# Reviewing a minibinder against a rubrerythrin diiron-binding domain

The surface covered by the binder is a helical face of a rubrerythrin diiron-binding domain-containing protein. Leucines, a tyrosine and a few small residues form a largely nonpolar patch, bordered by lysines and glutamates. The binder has 69 residues in three helices.

Target sequence: MSWSIVNFSGEEIIKLSLEMETSGKEFYEKALNYAEEIQLKEMLGYLALEEEKHLKEFKKLGERLTKEFEPNESYAGEYGDYLKSIVNNHVFNLNKVEDLVKGIKTDLDILRFALSFEKDSIMIFQEFENFVSSTGKEIIKELVNEEKGHIKKINALFLLI

Starting binder sequence: QSDKEAIRIFADAMETLSDPDVSDEEKAETLAFTIKYIEEELEKGPSEDFYILANAFGRFALEVLERQQ

This is the structural model for those sequences.
Amino acid sequence: MSWSIVNFSGEEIIKLSLEMETSGKEFYEKALNYAEEIQLKEMLGYLALEEEKHLKEFKKLGERLTKEFEPNESYAGEYGDYLKSIVNNHVFNLNKVEDLVKGIKTDLDILRFALSFEKDSIMIFQEFENFVSSTGKEIIKELVNEEKGHIKKINALFLLI
Amino acid sequence: QSDKEAIRIFADAMETLSDPDVSDEEKAETLAFTIKYIEEELEKGPSEDFYILANAFGRFALEVLERQQ
């Protein structure tokens, strides 16, 4: 997807969010087949369900409420360039889930990839928060809090493996 | 494939169970339908991944119900 600073709208934010959640869900689903420890399998199953739930929430929002993610035009030039840069780095990499899964050799690899994915998602969502209306900010804050919860689960499992 | 369908069904149930605007009666109906779905899949000889997903859903449901008490 080609990005335009002038055309960064609520619909584009929704579409990007759907792509990120889809990539996360696919990673967790596929990694489930490679995980050996039962606690890691259970965490991956939980995270896959959470990402699917987020997909459904974003689809509903995208069908009804484009105004909740209005661009902040006072930042259109510099902020848009920054956002395009971080999105291109992260979203494009997440679209290569199969290549990422092929790199799994141990449960620790799965934990590292999961942590990186959740951290990248938070960073991108926090930037979206600065780009949308007050209603959109509240929705994104809820998503960021949920992704922070995922990081806590992943880190706890690092200590057990 | 059945594991992708399971994820969809369990995620739908999770959304409904966690929604504060959904009545207790509707949440109970959703849980009953989801339990019946699990029973039907168990009769088919499901994958190991299905058991994992069903357990993940069960833990979520218990956490939500405990918060609502």

All structures and binding effects described here are computed predictions and should not be taken as experimental results. Each round makes substitutions in the parent sequence, meaning the best binder so far, and is compared with it.

## Round 1

The predicted affinity conferred by Phe10Tyr and Ile52Thr trails that of the parent sequence. Both make a nonpolar side chain more polar, on helices 1 and 3 respectively. Neither the starting binder nor the variant can be placed reliably on the target, so contacts cannot explain the decline. Both substitutions are dropped.

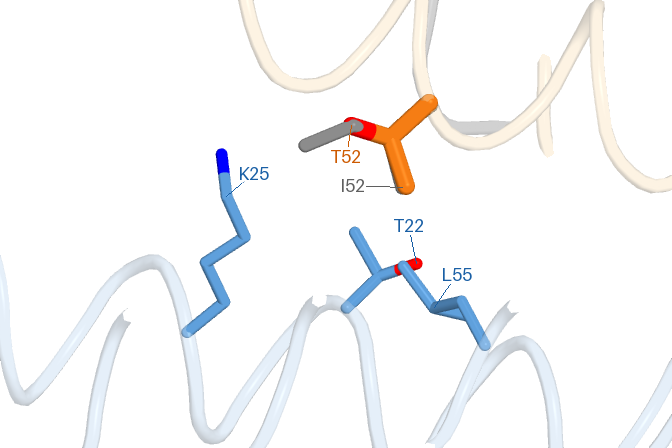
Ile52Thr near target Thr22, Lys25 and Leu55, with the old binder laid onto the new pose, the old side chain gray, the new one orange and target residues blue. These views use one predicted model apiece and draw its polar contacts as dashes; the text counts only contacts that most of the models share.

## Round 2

After Ile7Asn, Ala11Phe, Asp49Ile and Phe57Pro, the binder is expected to hold the target more loosely than the parent sequence does. Its placement remains uncertain. Proline may disrupt helix 3, but its effect cannot be separated from that of Asp49Ile on the same helix or the two changes on helix 1. None is kept.

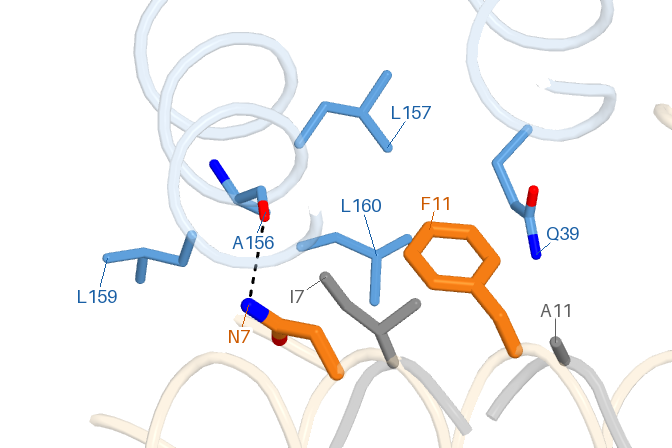
Ile7Asn and Ala11Phe near target Gln39, Leu157 and Leu160, with the old binder laid onto the new pose.

## Round 3

Let's talk about Asp49Asn. It greatly helps predicted binding. The binder now takes a defined position, with Asn49 on helix 3 resting against target Leu32 and hydrogen bonding to target Asn33. A neutral amide probably sits beside leucine more easily than a carboxylate, which is costly to strip of water, and it can also donate a hydrogen bond. Asn49 enters the parent sequence.

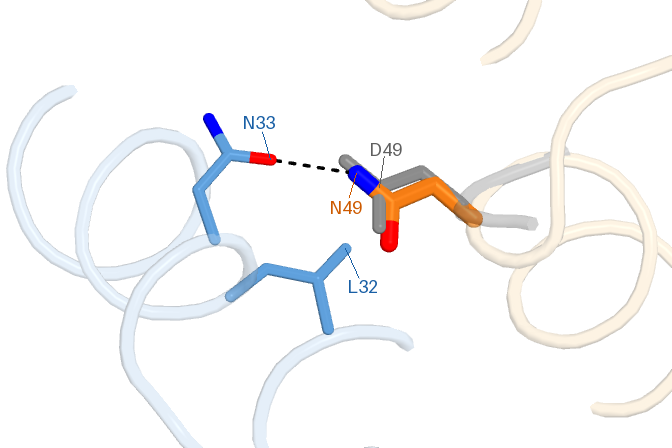
Asp49Asn beside target Leu32 and Asn33.

## Round 4

The modelled affinity with Arg8Pro, Ala56Gly and Phe57Tyr falls below that of the parent sequence. Binder Ala56 sits against target Tyr46, whereas glycine only grazes Tyr46 and Leu49. Binder positions 8 and 57 stay peripheral, while Lys4 loses its salt bridges to target Glu26 and Glu29. Proline and glycine may both unsettle their helices. The set is discarded.

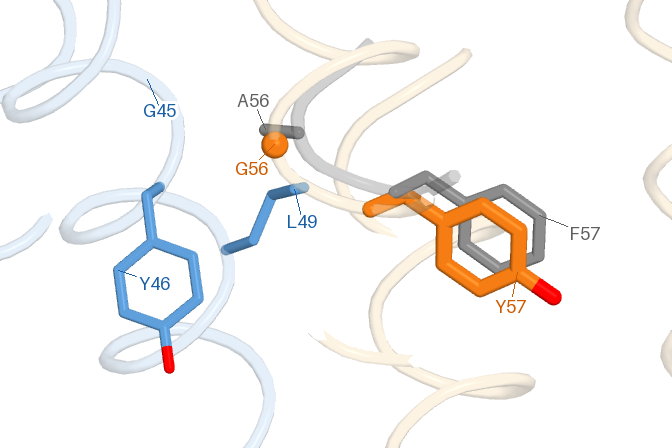
Ala56Gly and Phe57Tyr with target Gly45, Tyr46 and Leu49.

## Round 5

After Arg8His and Ser18Asp, the binder is predicted to grip the target more tightly than the parent sequence does. On helix 1, Ser18 hardly reaches target Lys53, but aspartate lies against it and forms a salt bridge, despite the like charge of target Glu57 nearby. Binder position 8 remains marginal, Ala11 gains contact with target Lys56, and binder Ile7 loses target Ala48. The new charge pair is a plausible contributor, though not isolated. Both substitutions carry forward.

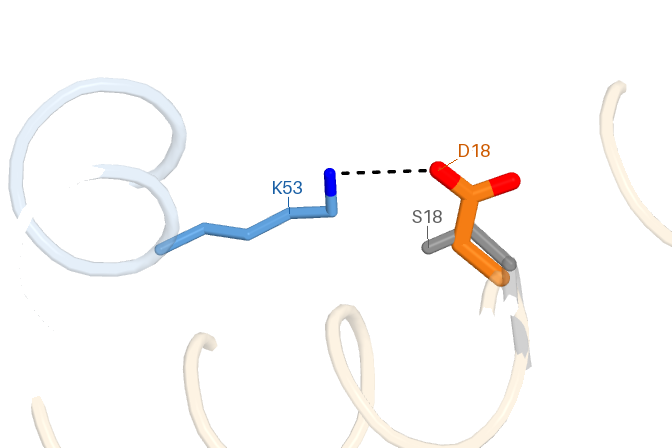
Ser18Asp beside target Lys53.

## Round 6

Consider Lys4Glu and His8Ser. Together they badly hurt predicted binding. In the parent sequence, Lys4 forms salt bridges with target Glu26 and Glu29, while binder His8 skims target Glu52 and Lys56. The variant has no dependable placement. Losing those bridges may matter in this background, but the two helix 1 changes cannot be judged separately. Neither is adopted.

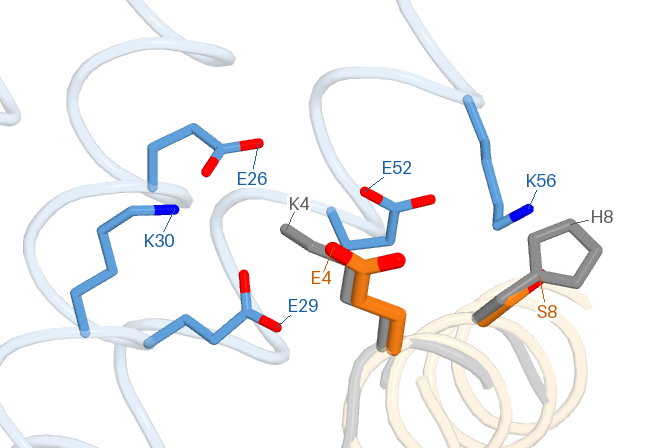
Lys4Glu and His8Ser laid onto the earlier pose, near target Glu26, Glu29, Glu52 and Lys56.

## Round 7

The computed affinity conferred by Lys4Leu and Leu53Phe roughly equals that of the parent sequence. Binder Leu4 still touches target Glu29 but cannot make the lysine's salt bridges. On helix 3, Phe53 keeps the leucine's contacts with target Gly45 and Leu49 and also reaches Leu32, while binder Phe60 loses target Lys53. Gains and losses may cancel, and the parent sequence stands.

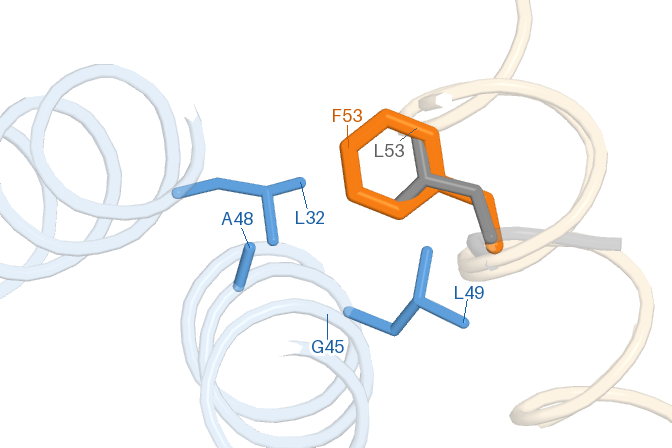
Leu53Phe among target Leu32, Gly45, Ala48 and Leu49.

## Round 8

After Lys4Glu, Leu53Tyr and Asn55Arg, the modelled hold on the target is tighter than that of the parent sequence. Binder Tyr53 adds target Leu32 to its Gly45 and Leu49 contacts. Binder Arg55 forms a salt bridge with target Glu42, where asparagine had no lasting partner, and binder Ile52 now meets that glutamate too. Binder Glu4 trades the lysine's bridges for one to target Lys25, although it lies near the like charge of Glu29.

Broader packing and an added charge pair on helix 3 may explain the gain. All three are kept, so the effect of Lys4Glu, also present in round 6, appears to depend on its company.

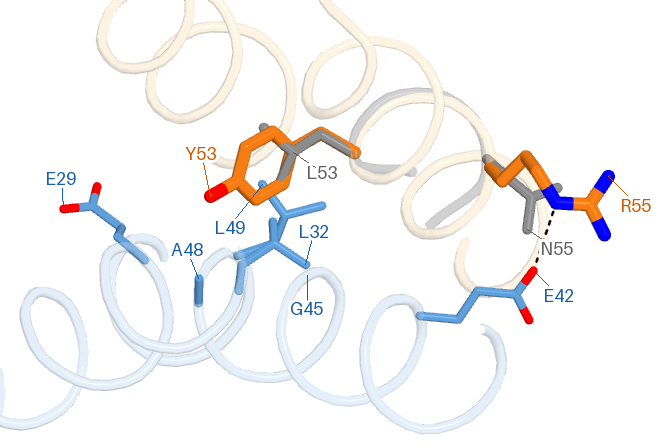
Leu53Tyr and Asn55Arg with target Leu32, Glu42, Gly45 and Leu49.

## Round 9

Let's talk about Ser2Thr, Glu4Lys and Asp12Ser. They leave predicted binding about the same. Binder position 2, in a loop, makes no stable contact either way. Binder position 4 switches from target Lys25 back to Glu26 and Glu29, suggesting that this mixed edge accommodates either charge. Binder Ser12 replaces a salt bridge to target Lys56 with a hydrogen bond. None is carried forward.

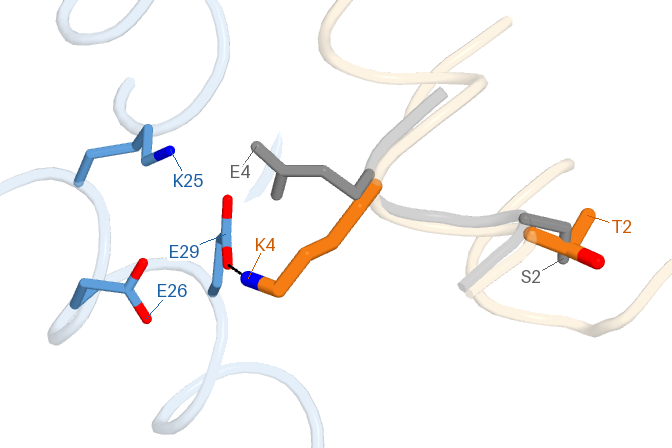
Glu4Lys and Ser2Thr with target Lys25, Glu26 and Glu29.

## Round 10

The predicted affinity conferred by Asn49Tyr and Glu63Trp trails far behind that of the parent sequence. Binder Tyr49 retains the contact with target Leu32 and the hydrogen bond to Asn33, but the binder shifts and its Ile52 loses target Glu42. Binder Trp63 gives up the glutamate's faint contact with target Tyr46. Extra bulk on helix 3 may force the shift, though these contacts hardly explain so large a drop. Both are discarded.

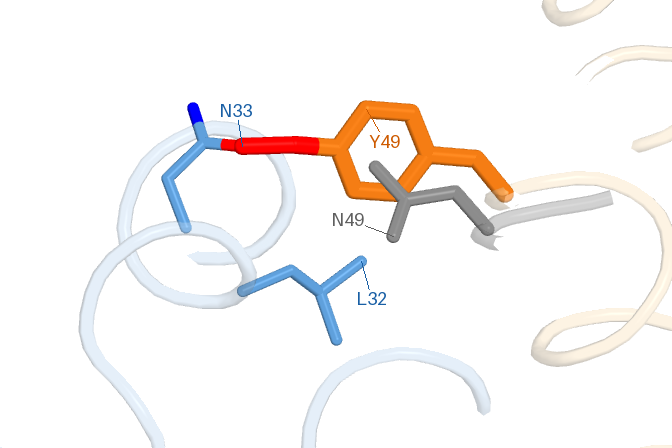
Asn49Tyr beside target Leu32 and Asn33.

## Round 11

After Asp12Ser alone, the binder is expected to hold on about as tightly as the parent sequence does. On helix 1, the aspartate's packing and salt bridge with target Lys56 give way to a hydrogen bond, and binder Glu63 gains a hydrogen bond to target Tyr46. A neutral polar partner seems sufficient for this lysine. The parent sequence is unchanged.

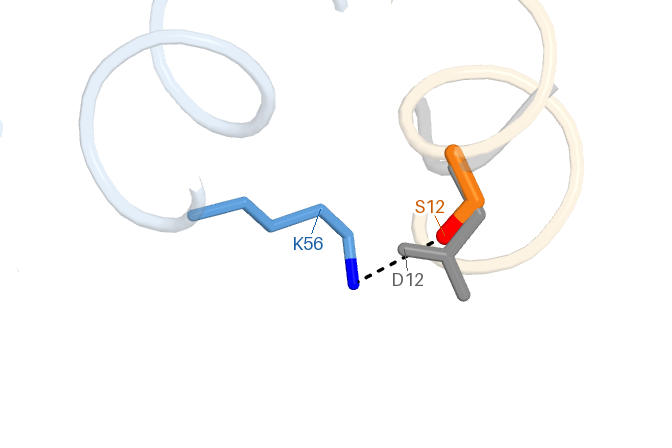
Asp12Ser beside target Lys56.

## Round 12

Consider Glu4Asp, Tyr53Val and Arg55Leu. They sharply weaken predicted binding, and the binder's position becomes uncertain. Aspartate has less reach toward target Lys25, valine is probably too short to span target Leu32, Gly45 and Leu49, and leucine cannot form a salt bridge with target Glu42. Any of these could contribute, and none is retained.

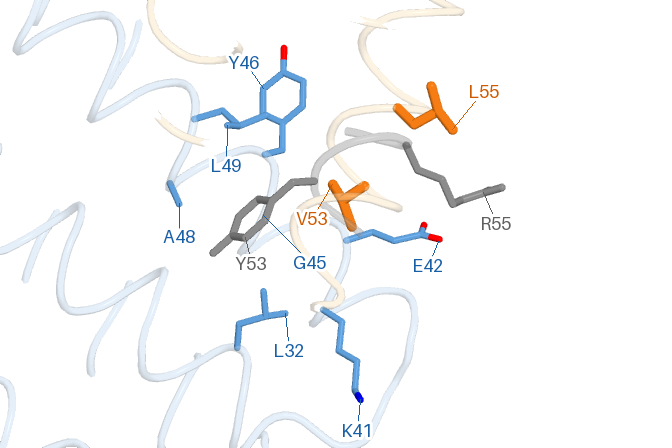
Tyr53Val and Arg55Leu laid onto the earlier pose, near target Leu32, Glu42, Gly45 and Leu49.

## Round 13

The modelled affinity with Glu4Lys and Ile52Tyr is about level with that of the parent sequence. Binder position 4 loses its bridge to target Lys25 and this time finds no steady replacement. Binder Tyr52 keeps target Lys41 and Glu42 while exchanging Leu32 for Ile38, and binder Arg55 settles against target Glu42. A ring at position 52 appears tolerable in this combination, but neither substitution is adopted.

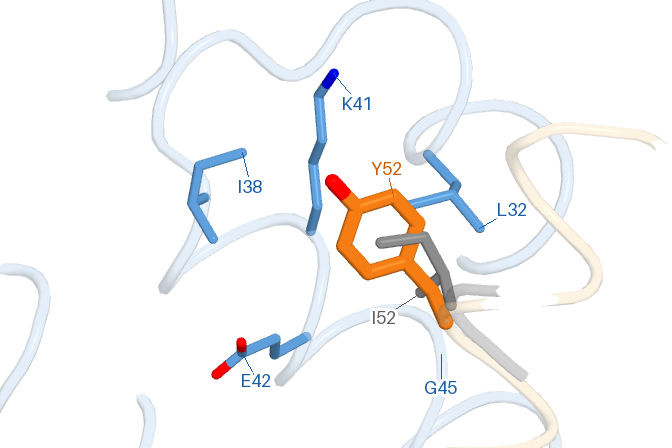
Ile52Tyr among target Leu32, Ile38, Lys41 and Glu42.

## Round 14

After His8Ser, Asp12Ser, Leu42Ile and Phe60His, the binder is predicted to hold the target more tightly than the parent sequence does. Both serines hydrogen bond to target Lys56, which previously had a hydrogen bond from binder His8 and a salt bridge from Asp12. Binder His60 lies against target Tyr46 as phenylalanine did, and position 42 on helix 2 stays out of the interface.

Along helix 1, Glu15 takes over packing against target Lys53 from binder Met14 and Asp18, and that aspartate exchanges one like-charged target neighbor, Glu146, for another, Glu50. Smaller side chains may let this helix settle differently, but the contacts identify no clear cause, and Asp12Ser alone made little difference. All four carry forward.

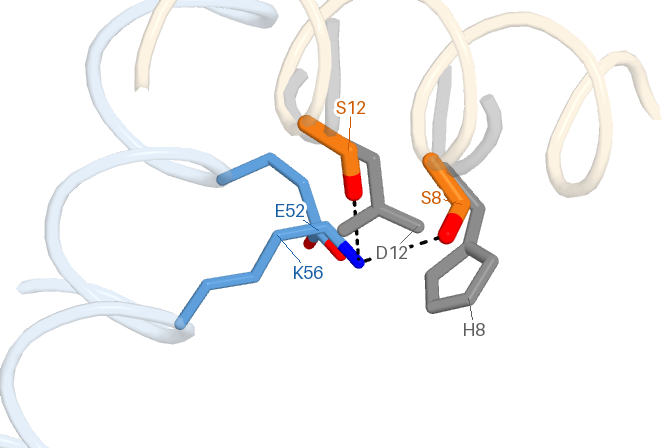
His8Ser and Asp12Ser with target Glu52 and Lys56.

## Round 15

Let's talk about Ile52Met. It makes little difference to predicted binding. Methionine preserves the isoleucine's contacts with target Leu32 and Lys41 and extends to Ile38, while binder Arg59 gains packing against target Glu42. Isoleucine may already supply most of the useful nonpolar cover here, and it stays in the parent sequence.

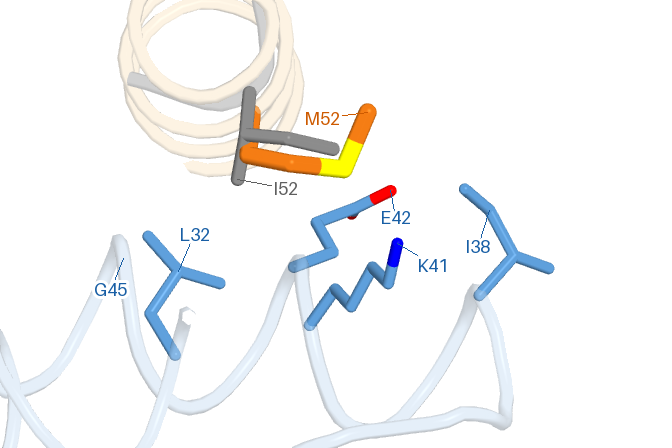
Ile52Met among target Leu32, Ile38, Lys41 and Glu42.

## Round 16

The computed affinity conferred by Glu15Asn approximately matches that of the parent sequence. On helix 1, asparagine still touches target Lys53 and Glu57. It loses the salt bridge to target Lys60 but also removes a negative charge beside Glu57, so lost attraction and relieved repulsion may balance. Binder Glu15 remains.

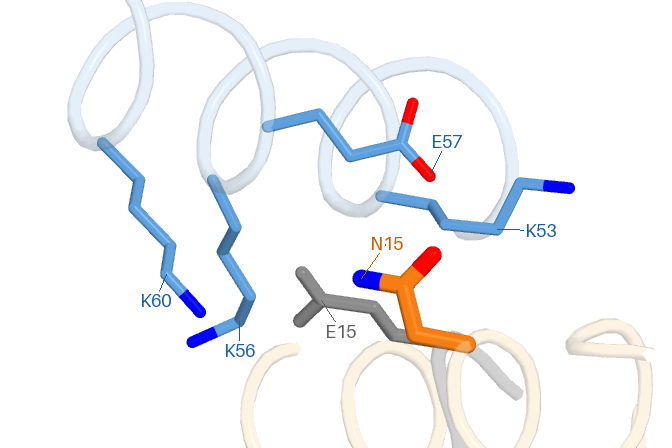
Glu15Asn with target Lys53, Glu57 and Lys60.

## Round 17

After Met14Ala, Ile52Ala and Arg55Glu, the expected hold on the target is far looser than that of the parent sequence. No reliable bound arrangement emerges. The alanines trim side chains that covered target Leu49 and Glu50 from helix 1, and target Leu32 and Lys41 from helix 3. Arg55Glu puts an acid in place of the partner for target Glu42. Lost packing and repulsion are both plausible causes, and the set is dropped.

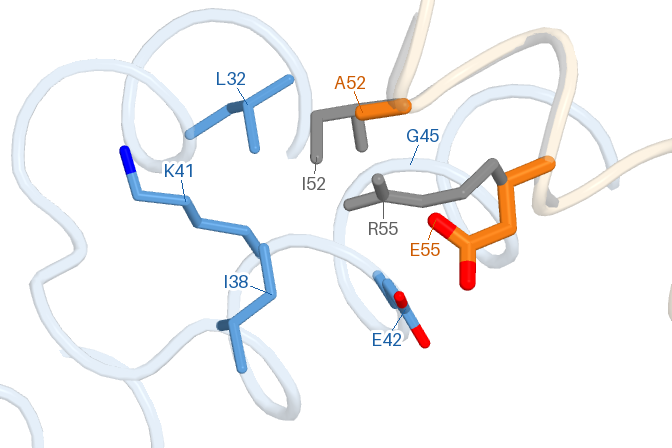
Arg55Glu and Ile52Ala laid onto the earlier pose, near target Leu32, Lys41 and Glu42.

## Round 18

Consider Ile7Glu, Ser8Pro and Phe57Leu. They severely hurt predicted binding and leave the binder's placement unresolved. Binder Ile7 lay against target Glu29, Leu49 and Glu52, where a glutamate would probably be repelled. Proline removes the serine hydroxyl that could bond to target Lys56 and may distort helix 1. Binder Phe57 only brushed target Leu49, though it could support the fold. None is kept.

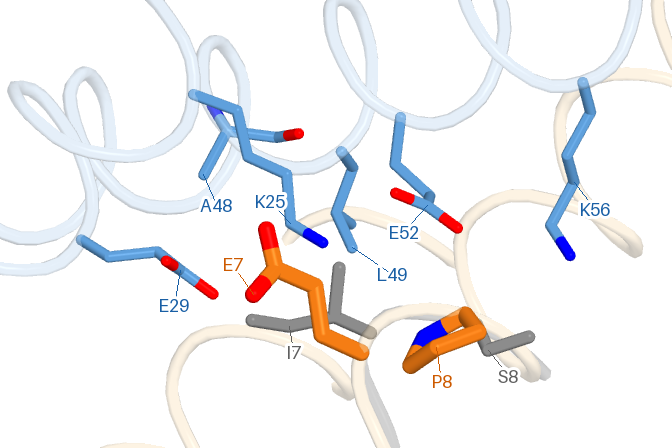
Ile7Glu and Ser8Pro laid onto the earlier pose, near target Glu29, Leu49, Glu52 and Lys56.

## Round 19

The predicted affinity conferred by Ile7Asn and Ile52Tyr falls far short of that of the parent sequence. The variant cannot be positioned with confidence. It replaces the isoleucine against target Glu29, Leu49 and Glu52, and the one against target Leu32 and Lys41. Because Ile52Tyr was tolerated in round 13, lost nonpolar packing at binder position 7 is the likelier cause, although the backgrounds differ. Both are discarded.

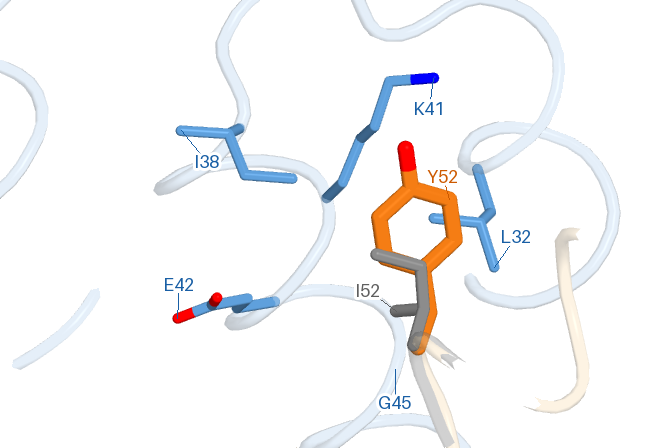
Ile52Tyr laid onto the earlier pose, near target Leu32, Ile38, Lys41 and Glu42.

## The resulting design and the target's preferences

The best design overall comes from round 14, and its predicted binding is far stronger than that of the starting binder, with a confidently modelled interface. It carries Lys4Glu, Arg8Ser, Asp12Ser, Ser18Asp, Leu42Ile, Asp49Asn, Leu53Tyr, Asn55Arg and Phe60His.

Final binder sequence: QSDEEAISIFASAMETLDDPDVSDEEKAETLAFTIKYIEEEIEKGPSENFYIYARAFGRHALEVLERQQ

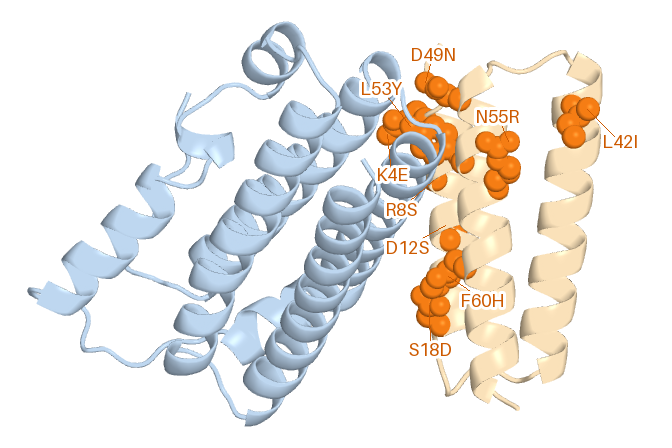
The whole final complex, with the target pale blue, the binder pale orange and side chains that differ from the start as orange spheres.

The predictions favor a binder that lays helices 1 and 3 across the nonpolar patch. Binder Ile7, Phe10, Met14 and Tyr53 surround target Leu49, with the tyrosine ring also reaching target Leu32, while binder Ala56 and His60 meet target Tyr46. Binder position 52 suits a sizeable nonpolar residue, with isoleucine and methionine about equal. The clearest single preference is asparagine over aspartate at binder position 49, beside target Leu32 and Asn33.

Around the patch, the predictions favor complementary polar groups, although most of this evidence comes from combined substitutions. Binder Arg55 and Arg59 pair with target Glu42, binder Asp18 pairs with target Lys53, and serines at binder positions 8 and 12 suffice for target Lys56. Charge seems more negotiable at binder positions 4 and 15, where the target offers both signs.

The modelled losses, all from combined changes, argue against proline or glycine in the contact helices, polar residues at binder position 7, an acid facing target Glu42, shrinking the side chains at binder positions 14, 52 and 53, and placing bulky rings at 49 and 63 together.